A binder for this site on the bacterial ferric uptake regulation protein faced a mixed chemical problem. Short stretches of helix and loop presented positively charged arginines, polar side chains and exposed backbone alongside the nonpolar surfaces of a proline, a leucine and a tyrosine. Covering such a patch meant displacing water while still giving its polar groups suitable partners.

Target sequence: MQRNTRQRAAICAALDAAGRPLSPAEVLAVAREQVPGLGQATVYRALKSLAEEQAIDTVALPGEAPRYEARRPQHHHHFKCTRCLRVFDVSGCPGGLAALTPPGFALEGHELVLYGRCDACTAAAA

Starting minibinder, 71 residues: SMTVKEVIKYAKENGLTAKQAELKSKFTGEYEPVILLYDKDGKVVKYYDVNGDEDADELTEEEARIIFVPV

The two are predicted to dock like this:
């Protein structure tokens, strides 16, 4: 009982501190600082359960296993670094999306993923 | 979830052979502790991810393929 509560708290704390979407592997690495020996299946299943409860958000990138982030009220998008494979939050939306919509269509949503090199990987290439 | 001792007992009671091993994880890149249960024909029929020294979480075959590098 208390062990499952500590494991769940460590996972949530990892997501809260990250400020970006984390893979299950990234969550496990951070959460193990608080709960040594924390199992991979425990983290994998806890993330799925937390997402099903809508306590955290799932970040689905095309062709990739899901990542997870702390739930935020603000609409935002994602940037994937093609070198280190980390994913970052991008605030804001581009304007003009309605203009891309065919005549007579009603735009009801969009998703945006940017791809490139993050600041650390850009600096390393210099 | 079961304890490691309970998994070993379950294996014995069901005519299975339990092996405590380490498999390379796709998630961590490290060798991580598992328990494998073998049937009488030597086929792996169950995988357990060891959580600390005491608990074992049964994996589905799909989960095992996702988490671990094939042997």
């Amino acid at each position: 009982m208390q062990r499952n509560t500590r494991q769940r708290a460590a996972i949530c704390a990892a997501l809260d501190a990250a400020g970006r979407p984390l893979s299950p592997a990234e969550v496990l690495a951070v959460a193990r600082e608080q709960v040594p020996g924390l199992g991979q299946a425990t983290v994998y299943r806890a993330l799925k359960s937390l997402a099903e409860e809508q306590a955290i958000d799932t970040v689905a990138l095309p062709g990739e296993a899901p990542r997870y982030e702390a739930r935020r009220p603000q609409h935002h998008h994602h940037f994937k670094c093609t070198r280190c494979l980390r994913v970052f939050d991008v605030s804001g939306c581009p304007g003009g999306l309605a203009a891309l919509t065919p005549p007579g269509f009603a735009l009801e949503g969009h998703e945006l993923v940017l791809y490139g090199r993050c600041d650390a990987c850009t600096a390393a290439a210099a | 979830s079961m304890t490691v001792k309970e998994v070993i007992k379950y294996a014995k009671e069901n005519g299975l052979t339990a092996k405590q091993a380490e498999l390379k994880s796709k998630f961590t890149g490290e060798y991580e502790p598992v328990i494998l249960l073998y049937d009488k024909d030597g086929k792996v029929v169950k995988y357990y991810d060891v959580n600390g020294d005491e608990d074992a979480d049964e994996l589905t075959e799909e989960e095992a393929r996702i988490i671990f590098v094939p042997v």

All structures and binding outcomes here were predicted by computer, with designs judged by a model's rating of the interface and none measured. Each trial made one or more mutations in the best binder so far, called the template, and was compared with it.

## Trial 1: N51P

The binder's Asn51, in strand 3, lay against the target's Gly39 and formed hydrogen bonds with its backbone and with Thr42. N51P was predicted to be neutral, and the starting design remained the template. Proline kept the contact with Gly39 but made neither bond, and several contacts elsewhere lapsed, including a salt bridge to target Arg32. The asparagine's bonds therefore seemed dispensable.

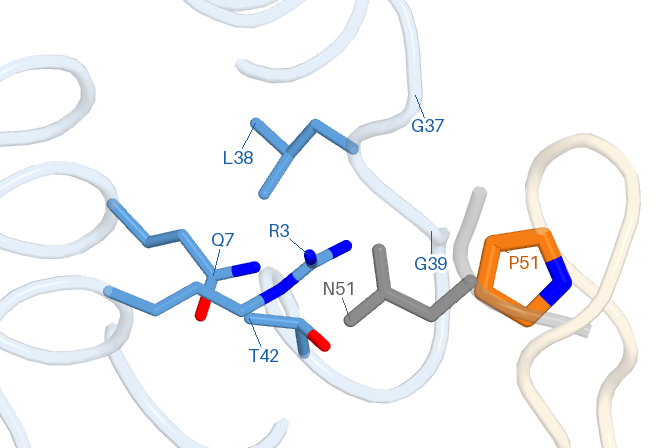
N51P near target Gly37, Gly39 and Thr42, with the old side chain in gray, the new one in orange and target residues in blue. These views use one predicted model apiece and draw its polar contacts as dashes; the text counts only contacts that most of the models share.

## Trial 2: S25H, T28E, E32W

These mutations altered Ser25 in strand 1, hydrogen-bonded to target Gln40; loop residue Thr28, which grazed target Leu28, Arg32 and Gln40; and Glu32 in strand 2, which paired with target Arg32 and rested against Gln40. The variant was inferior by the score. The model could not place it reliably. Crowding around Gln40 or loss of the salt bridge may have been responsible.

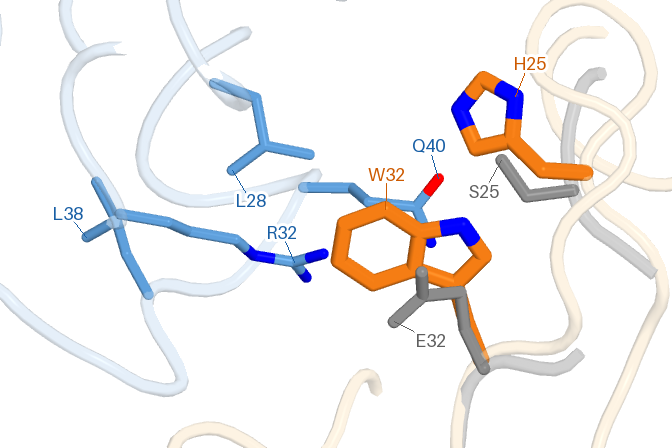
E32W and S25H, overlaid on the template's pose, near target Leu28, Arg32 and Gln40.

## Trial 3: S25Y

S25Y alone replaced the small binder serine bonded to target Gln40. It was computed to be unfavorable, and no dependable binding arrangement emerged. Tyrosine also carried a hydroxyl, but at the end of a ring, probably too far out to reproduce the serine's bond.

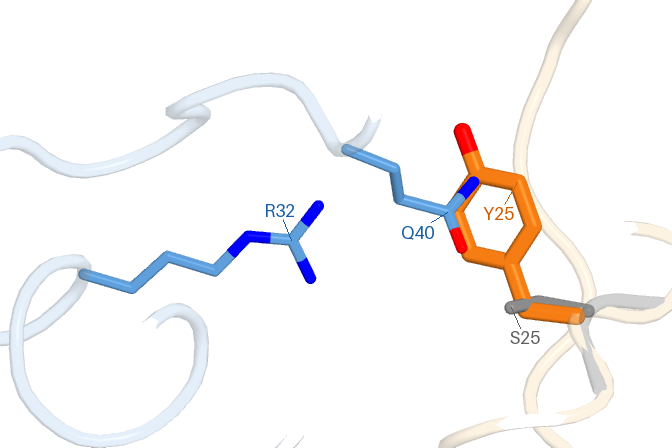
S25Y, overlaid on the template's pose, beside target Arg32 and Gln40.

## Trial 4: F27Y, E32P, T60N

The binder's Phe27 reached from a loop to the target's Pro24, Ala25 and Tyr44. It was mutated along with Glu32, the partner of target Arg32, and Thr60, a loop residue at the fringe of target Arg45. By the model, this variant was less likely to bind, and its position was uncertain. Proline removed a charge and may have distorted strand 2, although no mutation could be blamed individually.

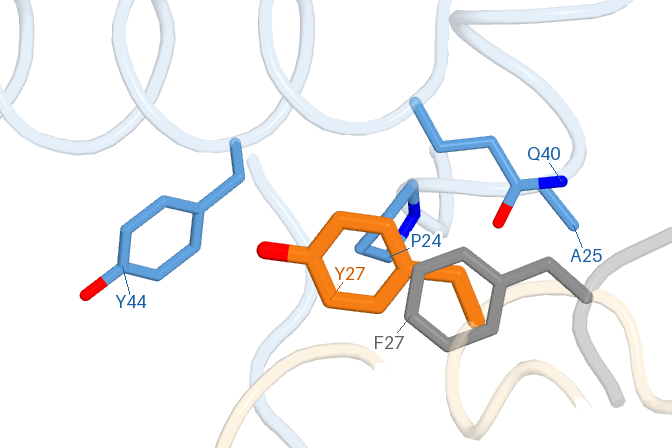
F27Y among target Pro24, Ala25, Gln40 and Tyr44.

## Trial 5: F27S, N51L, I67L

F27S removed the ring lying on target Pro24, Ala25 and Tyr44, N51L removed the amide bonded to target Gly39 and Thr42, and I67L reshaped a helix 2 side chain touching target Gln40. Together they were predicted to destabilize the complex. No trustworthy contacts could be assigned, but loss of the ring's broad nonpolar surface was a plausible cause.

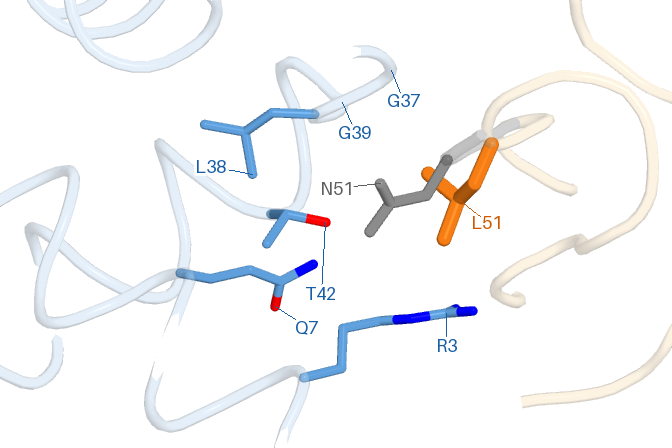
N51L near target Gly37, Leu38, Gly39 and Thr42.

## Trial 6: D49G, D57E, E58D

In strand 3, the binder's Asp49 touched target Ala41 and bonded to the backbone of Gln40 and Ala41. In strand 4, Asp57 bonded to target Thr42, and the backbone of Glu58 to target Arg45. Mutating all three left the score essentially level, and the template was retained.

Gly49 made no lasting contact, but the longer Glu57 reached the backbone of target Ala41 and Thr42, while Asp58 preserved the bond to Arg45. One carboxylate may thus have substituted for another at the start of this target helix.

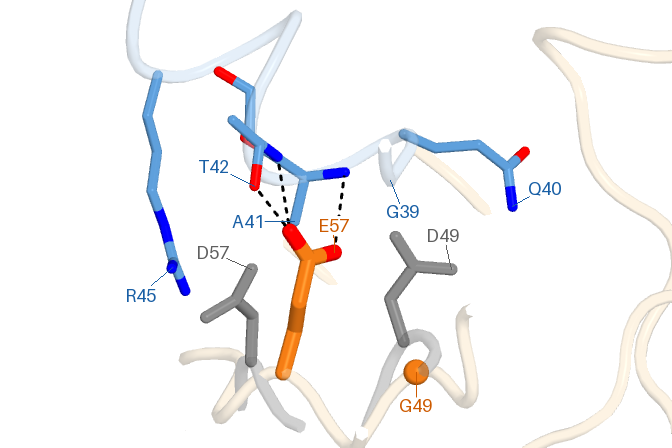
D57E and D49G around target Gly39, Gln40, Ala41 and Thr42.

## Trial 7: D55L

D55L removed a strand 4 carboxylate that formed a salt bridge with target Arg3. The mutation was computed to be neither favorable nor unfavorable and was not kept. Leucine lay against the same arginine, so nonpolar contact may have offset an ion pair of modest value.

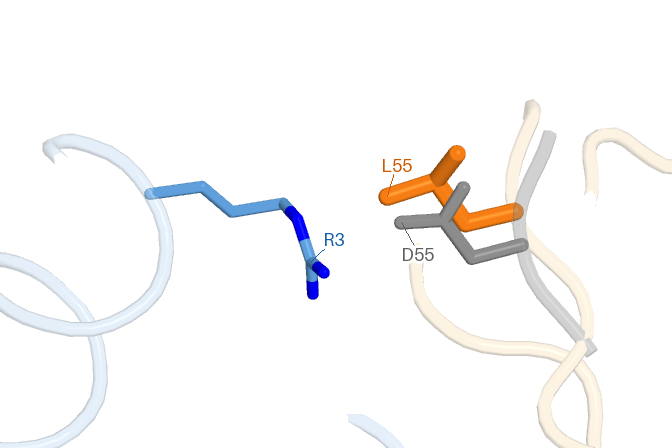
D55L beside target Arg3.

## Trial 8: D49N

The binder's Asp49, bonded to the backbone of target Gln40 and Ala41, became an uncharged amide of similar size. D49N was predicted to be deleterious, and the model found no convincing placement. The first turn of a helix, with its free backbone NH groups, was a natural site for an anion. Charge probably mattered here, and unlike trial 6, this variant had no lengthened acid at binder position 57 to compensate.

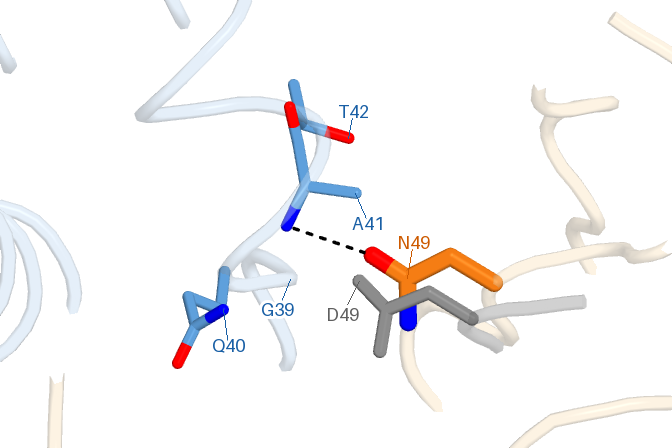
D49N near target Gly39, Gln40, Ala41 and Thr42.

## Trial 9: I67F

I67F placed an aromatic ring in helix 2, where isoleucine had touched only target Gln40. The variant was far superior by the score and became the template.

Phe67 spanned target Gln40, Ala41 and Tyr44. Elsewhere, binder Phe27 exchanged its contact with target Ala25 for one with Val43, binder Thr28 met target Leu28, and binder Asp49 settled against Gln40. The larger, flatter side chain probably covered a face of the target helix that isoleucine had left partly open. As the only mutation, it could be credited with the gain.

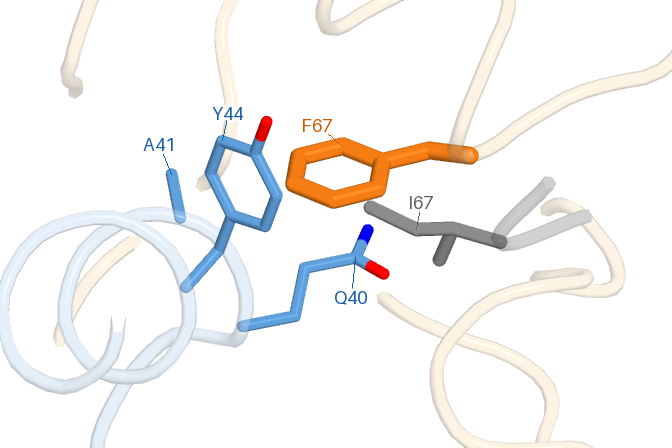
I67F beside target Gln40, Ala41 and Tyr44.

## Trial 10: S25Y, E32Y, D55Y

Tyrosines replaced the binder's Ser25, Glu32 and Asp55, the respective polar partners of target Gln40, Arg32 and Arg3. The set was predicted to destabilize the complex severely, and the binding geometry became uncertain. S25Y had been unfavorable alone and probably contributed again, perhaps compounded by the loss of two acids facing arginines.

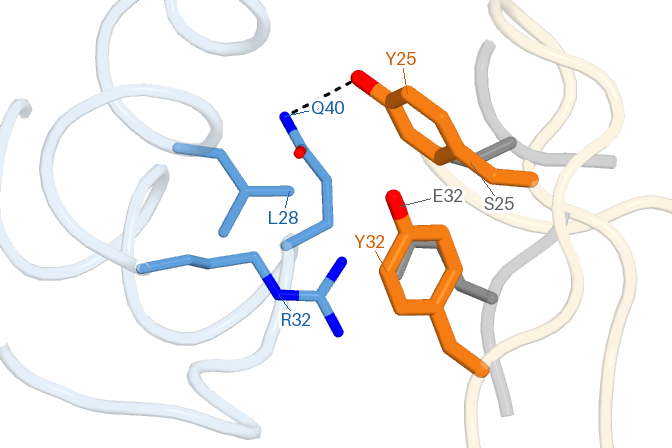
E32Y and S25Y near target Leu28, Arg32 and Gln40.

## Trial 11: E32D, L59A, E63I

E32D shortened the acid paired with target Arg32, and L59A trimmed a loop residue that brushed target Ala41 and Arg45. E63I replaced a helix 2 glutamate that lay against target Tyr44 and formed a salt bridge with Arg45. The model rated the result much less likely to bind and gave it no reliable orientation. Two ion pairs may have been compromised at once, one through reach and the other through charge.

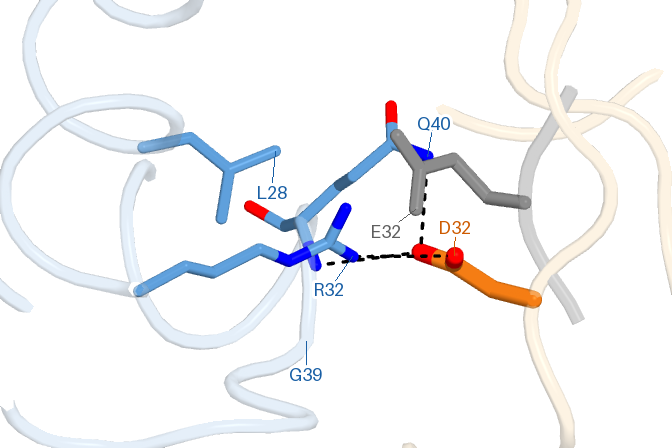
E32D near target Leu28, Arg32 and Gln40.

## Trial 12: D49E

D49E added a methylene to the binder acid that touched target Gln40 and Ala41 and bonded to both. This was computed to be unfavorable. Glu49 preserved the hydrogen bonds but now lay against target Gly39 and Gln40, and binder Phe27, Thr28 and Glu32 lost contacts with target Val43, Leu28 and Gln40, respectively. Accommodating the longer chain apparently loosened the neighboring fit.

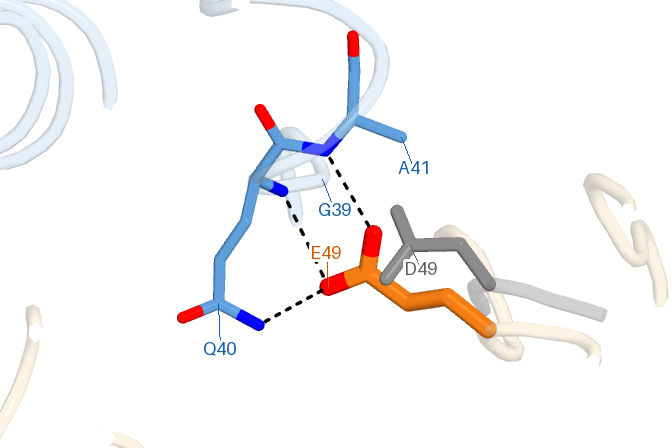
D49E beside target Gly39, Gln40 and Ala41.

## Trial 13: F27M, L59F, E62L

The binder's Phe27 now touched target Pro24, Val43 and Tyr44. Its Leu59 only skimmed target Ala41 and Arg45, as Glu62 in helix 2 did target Tyr44. Changing all three gave a design far inferior by the score.

Met27 met target Pro24, Ala25 and Gln40, Phe59 reached Ala41, and Leu62 found no consistent partner. Binder Asp49 also lost a hydrogen bond to Gln40. Trading a rigid ring for a flexible chain may have been costly, though its effect was not isolated.

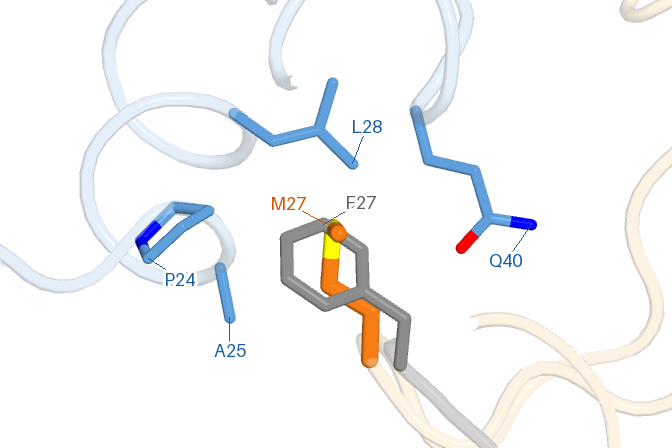
F27M near target Pro24, Ala25, Leu28 and Gln40, with the template overlaid on the variant's pose.

## Trial 14: E58Q

E58Q removed the charge from a strand 4 residue whose backbone bonded to target Arg45. The predicted effect was neutral, and the template stood. Gln58 made the same bond, as aspartate had in trial 6, suggesting that this main-chain interaction depended little on the side chain.

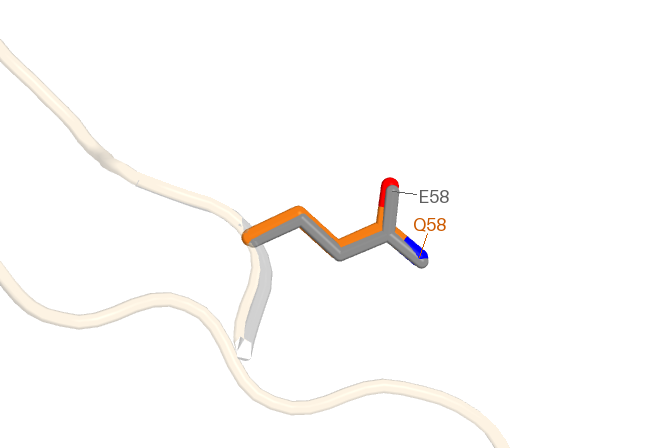
E58Q, with no target residue near enough to be drawn.

## Trial 15: S25T

S25T added a methyl group next to the binder hydroxyl bonded to target Gln40. It was predicted to be strongly deleterious, leaving the model unsure where the binder sat. Together with the histidine and tyrosine variants, this suggested a space too tight for even a slightly larger side chain.

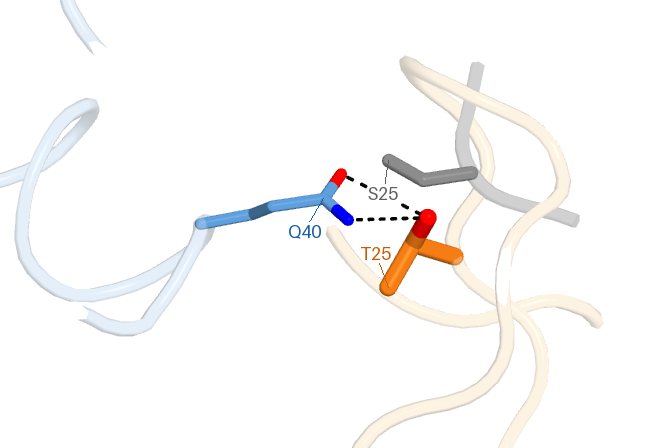
S25T beside target Gln40.

## Trial 16: F27L, D57E, E63Q

These mutations affected the binder's Phe27, on target Pro24, Val43 and Tyr44; Asp57, bonded to target Thr42; and Glu63, engaged with target Tyr44 and Arg45. The combination was predicted to destabilize the complex. Leu27 retained only Pro24, and Gln63 had no persistent contact. Glu57 formed a salt bridge with Arg45, but binder Glu58 lost its backbone bond to that residue. The new ion pair apparently did not repay these losses.

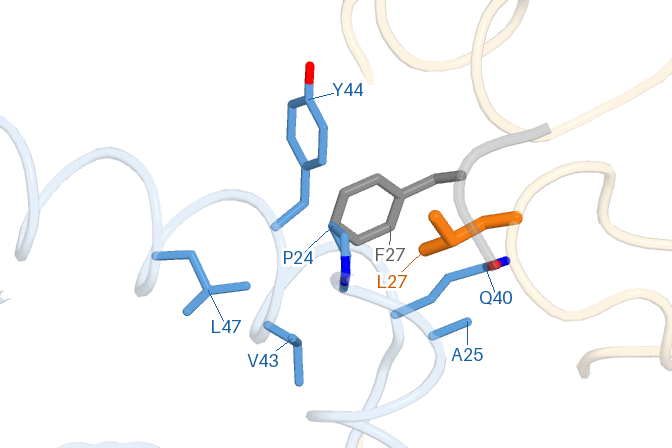
F27L among target Pro24, Ala25, Val43 and Tyr44.

## Trial 17: F27Y, D49E, E54G

F27Y added a hydroxyl to the ring on target Pro24, Val43 and Tyr44. D49E lengthened the acid bonded to target Gln40 and Ala41, and E54G removed a strand 4 side chain with no regular target contact. The variant was superior by the score and became the template.

Tyr27 lay across target Pro24, Ala25, Leu28 and Gln40, Glu49 maintained the hydrogen bonds, and Gly54 still had no steady partner. A few contacts lapsed, including the bond from binder Asn51 to target Gly39. Since D49E alone had been unfavorable, its effect may have been offset or altered by the repositioned ring or by glycine's flexibility. The contacts did not settle which.

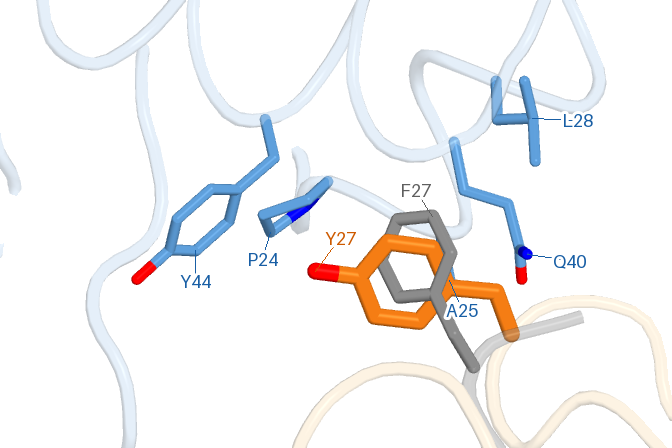
F27Y near target Pro24, Ala25, Leu28 and Gln40, with the preceding template overlaid on the variant's pose.

## Trial 18: F68K

F68K put a charged side chain in a binder loop where phenylalanine had made only glancing contact with target Gln40. It was computed to be highly unfavorable, and no credible placement remained. So slight a contact did not explain the result. Phe68 may have supported the binder's own fold, or lysine may have been repelled by the arginine-rich site.

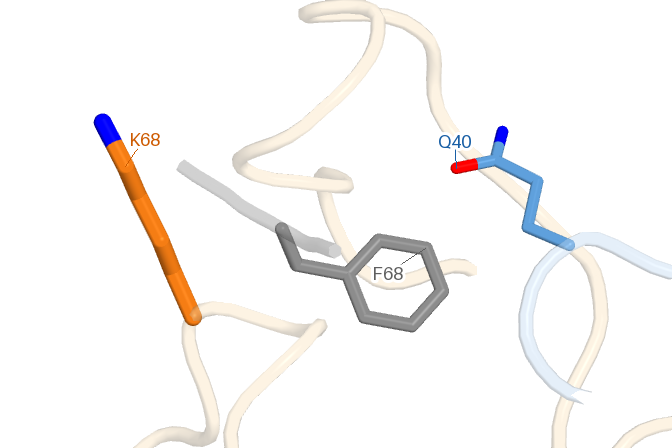
F68K near target Gln40.

## Trial 19: Y27F, E32R, F67L

Y27F removed the hydroxyl from the ring on target Pro24, Ala25, Leu28 and Gln40. E32R reversed the charge facing target Arg32, and F67L replaced the ring covering target Gln40, Ala41 and Tyr44. Binding was far less likely, by the model.

The binder's new Arg32 sat close to the target's Arg32, Phe27 touched just Pro24 and Tyr44, and binder Glu49 lost its bonds to the target backbone. Leu67 kept the same partners, and binder Asp57 gained a salt bridge to target Arg45. Repulsion between the arginines was a likely contributor, but could not be separated from the other changes.

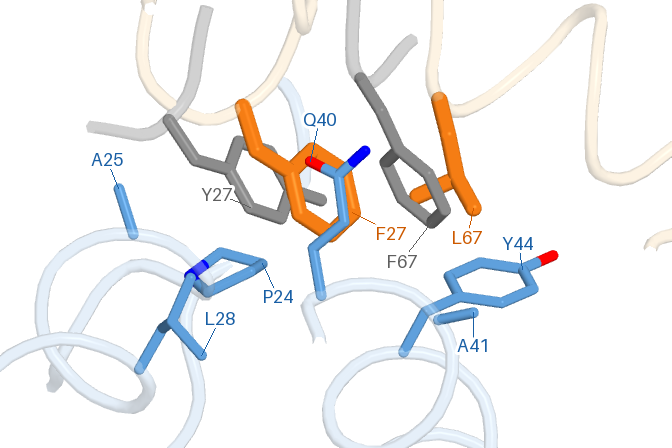
Y27F and F67L near target Pro24, Leu28, Gln40, Ala41 and Tyr44.

## The resulting design

The best design overall came from trial 17 and carried F27Y, D49E, E54G and I67F. It was far superior to the starting binder by the score, and its interface was predicted with confidence.

Final sequence: SMTVKEVIKYAKENGLTAKQAELKSKYTGEYEPVILLYDKDGKVVKYYEVNGDGDADELTEEEARIFFVPV

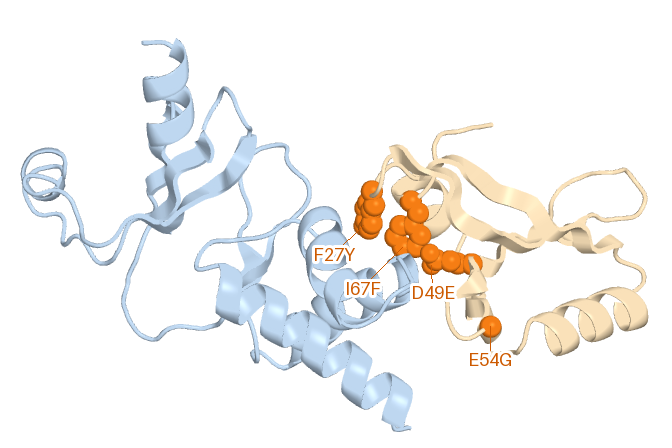
The final complex, with the target in pale blue, the binder in pale orange and side chains that differ from the start as orange spheres.

The predictions favored a binder built around the target helix running from Gln40 to Arg45. The clearest gain came from phenylalanine at binder position 67, covering target Gln40, Ala41 and Tyr44. Position 25 called for a small serine bonded to Gln40, and position 49 for a carboxylate at the helix's exposed backbone, with the preferred length apparently depending on context. An aromatic ring at binder position 27, over target Pro24 and its neighbors, also appeared favored, as did glutamates at 32 and 63 opposite target Arg32 and Arg45, although these positions were only mutated in combinations.

In the final model, binder Asp53 and Asp55 also paired with target Arg3, Gly52 made a backbone bond to target Gly37, and Ile66 rested on target Tyr44. Binder positions 51, 55 and 58 each tolerated a single mutation. The predictions argued against enlarging the binder's Ser25, leaving the start of the target helix without an acid, placing a positive charge opposite target Arg32, or treating the binder's Phe68 as expendable because it made little contact.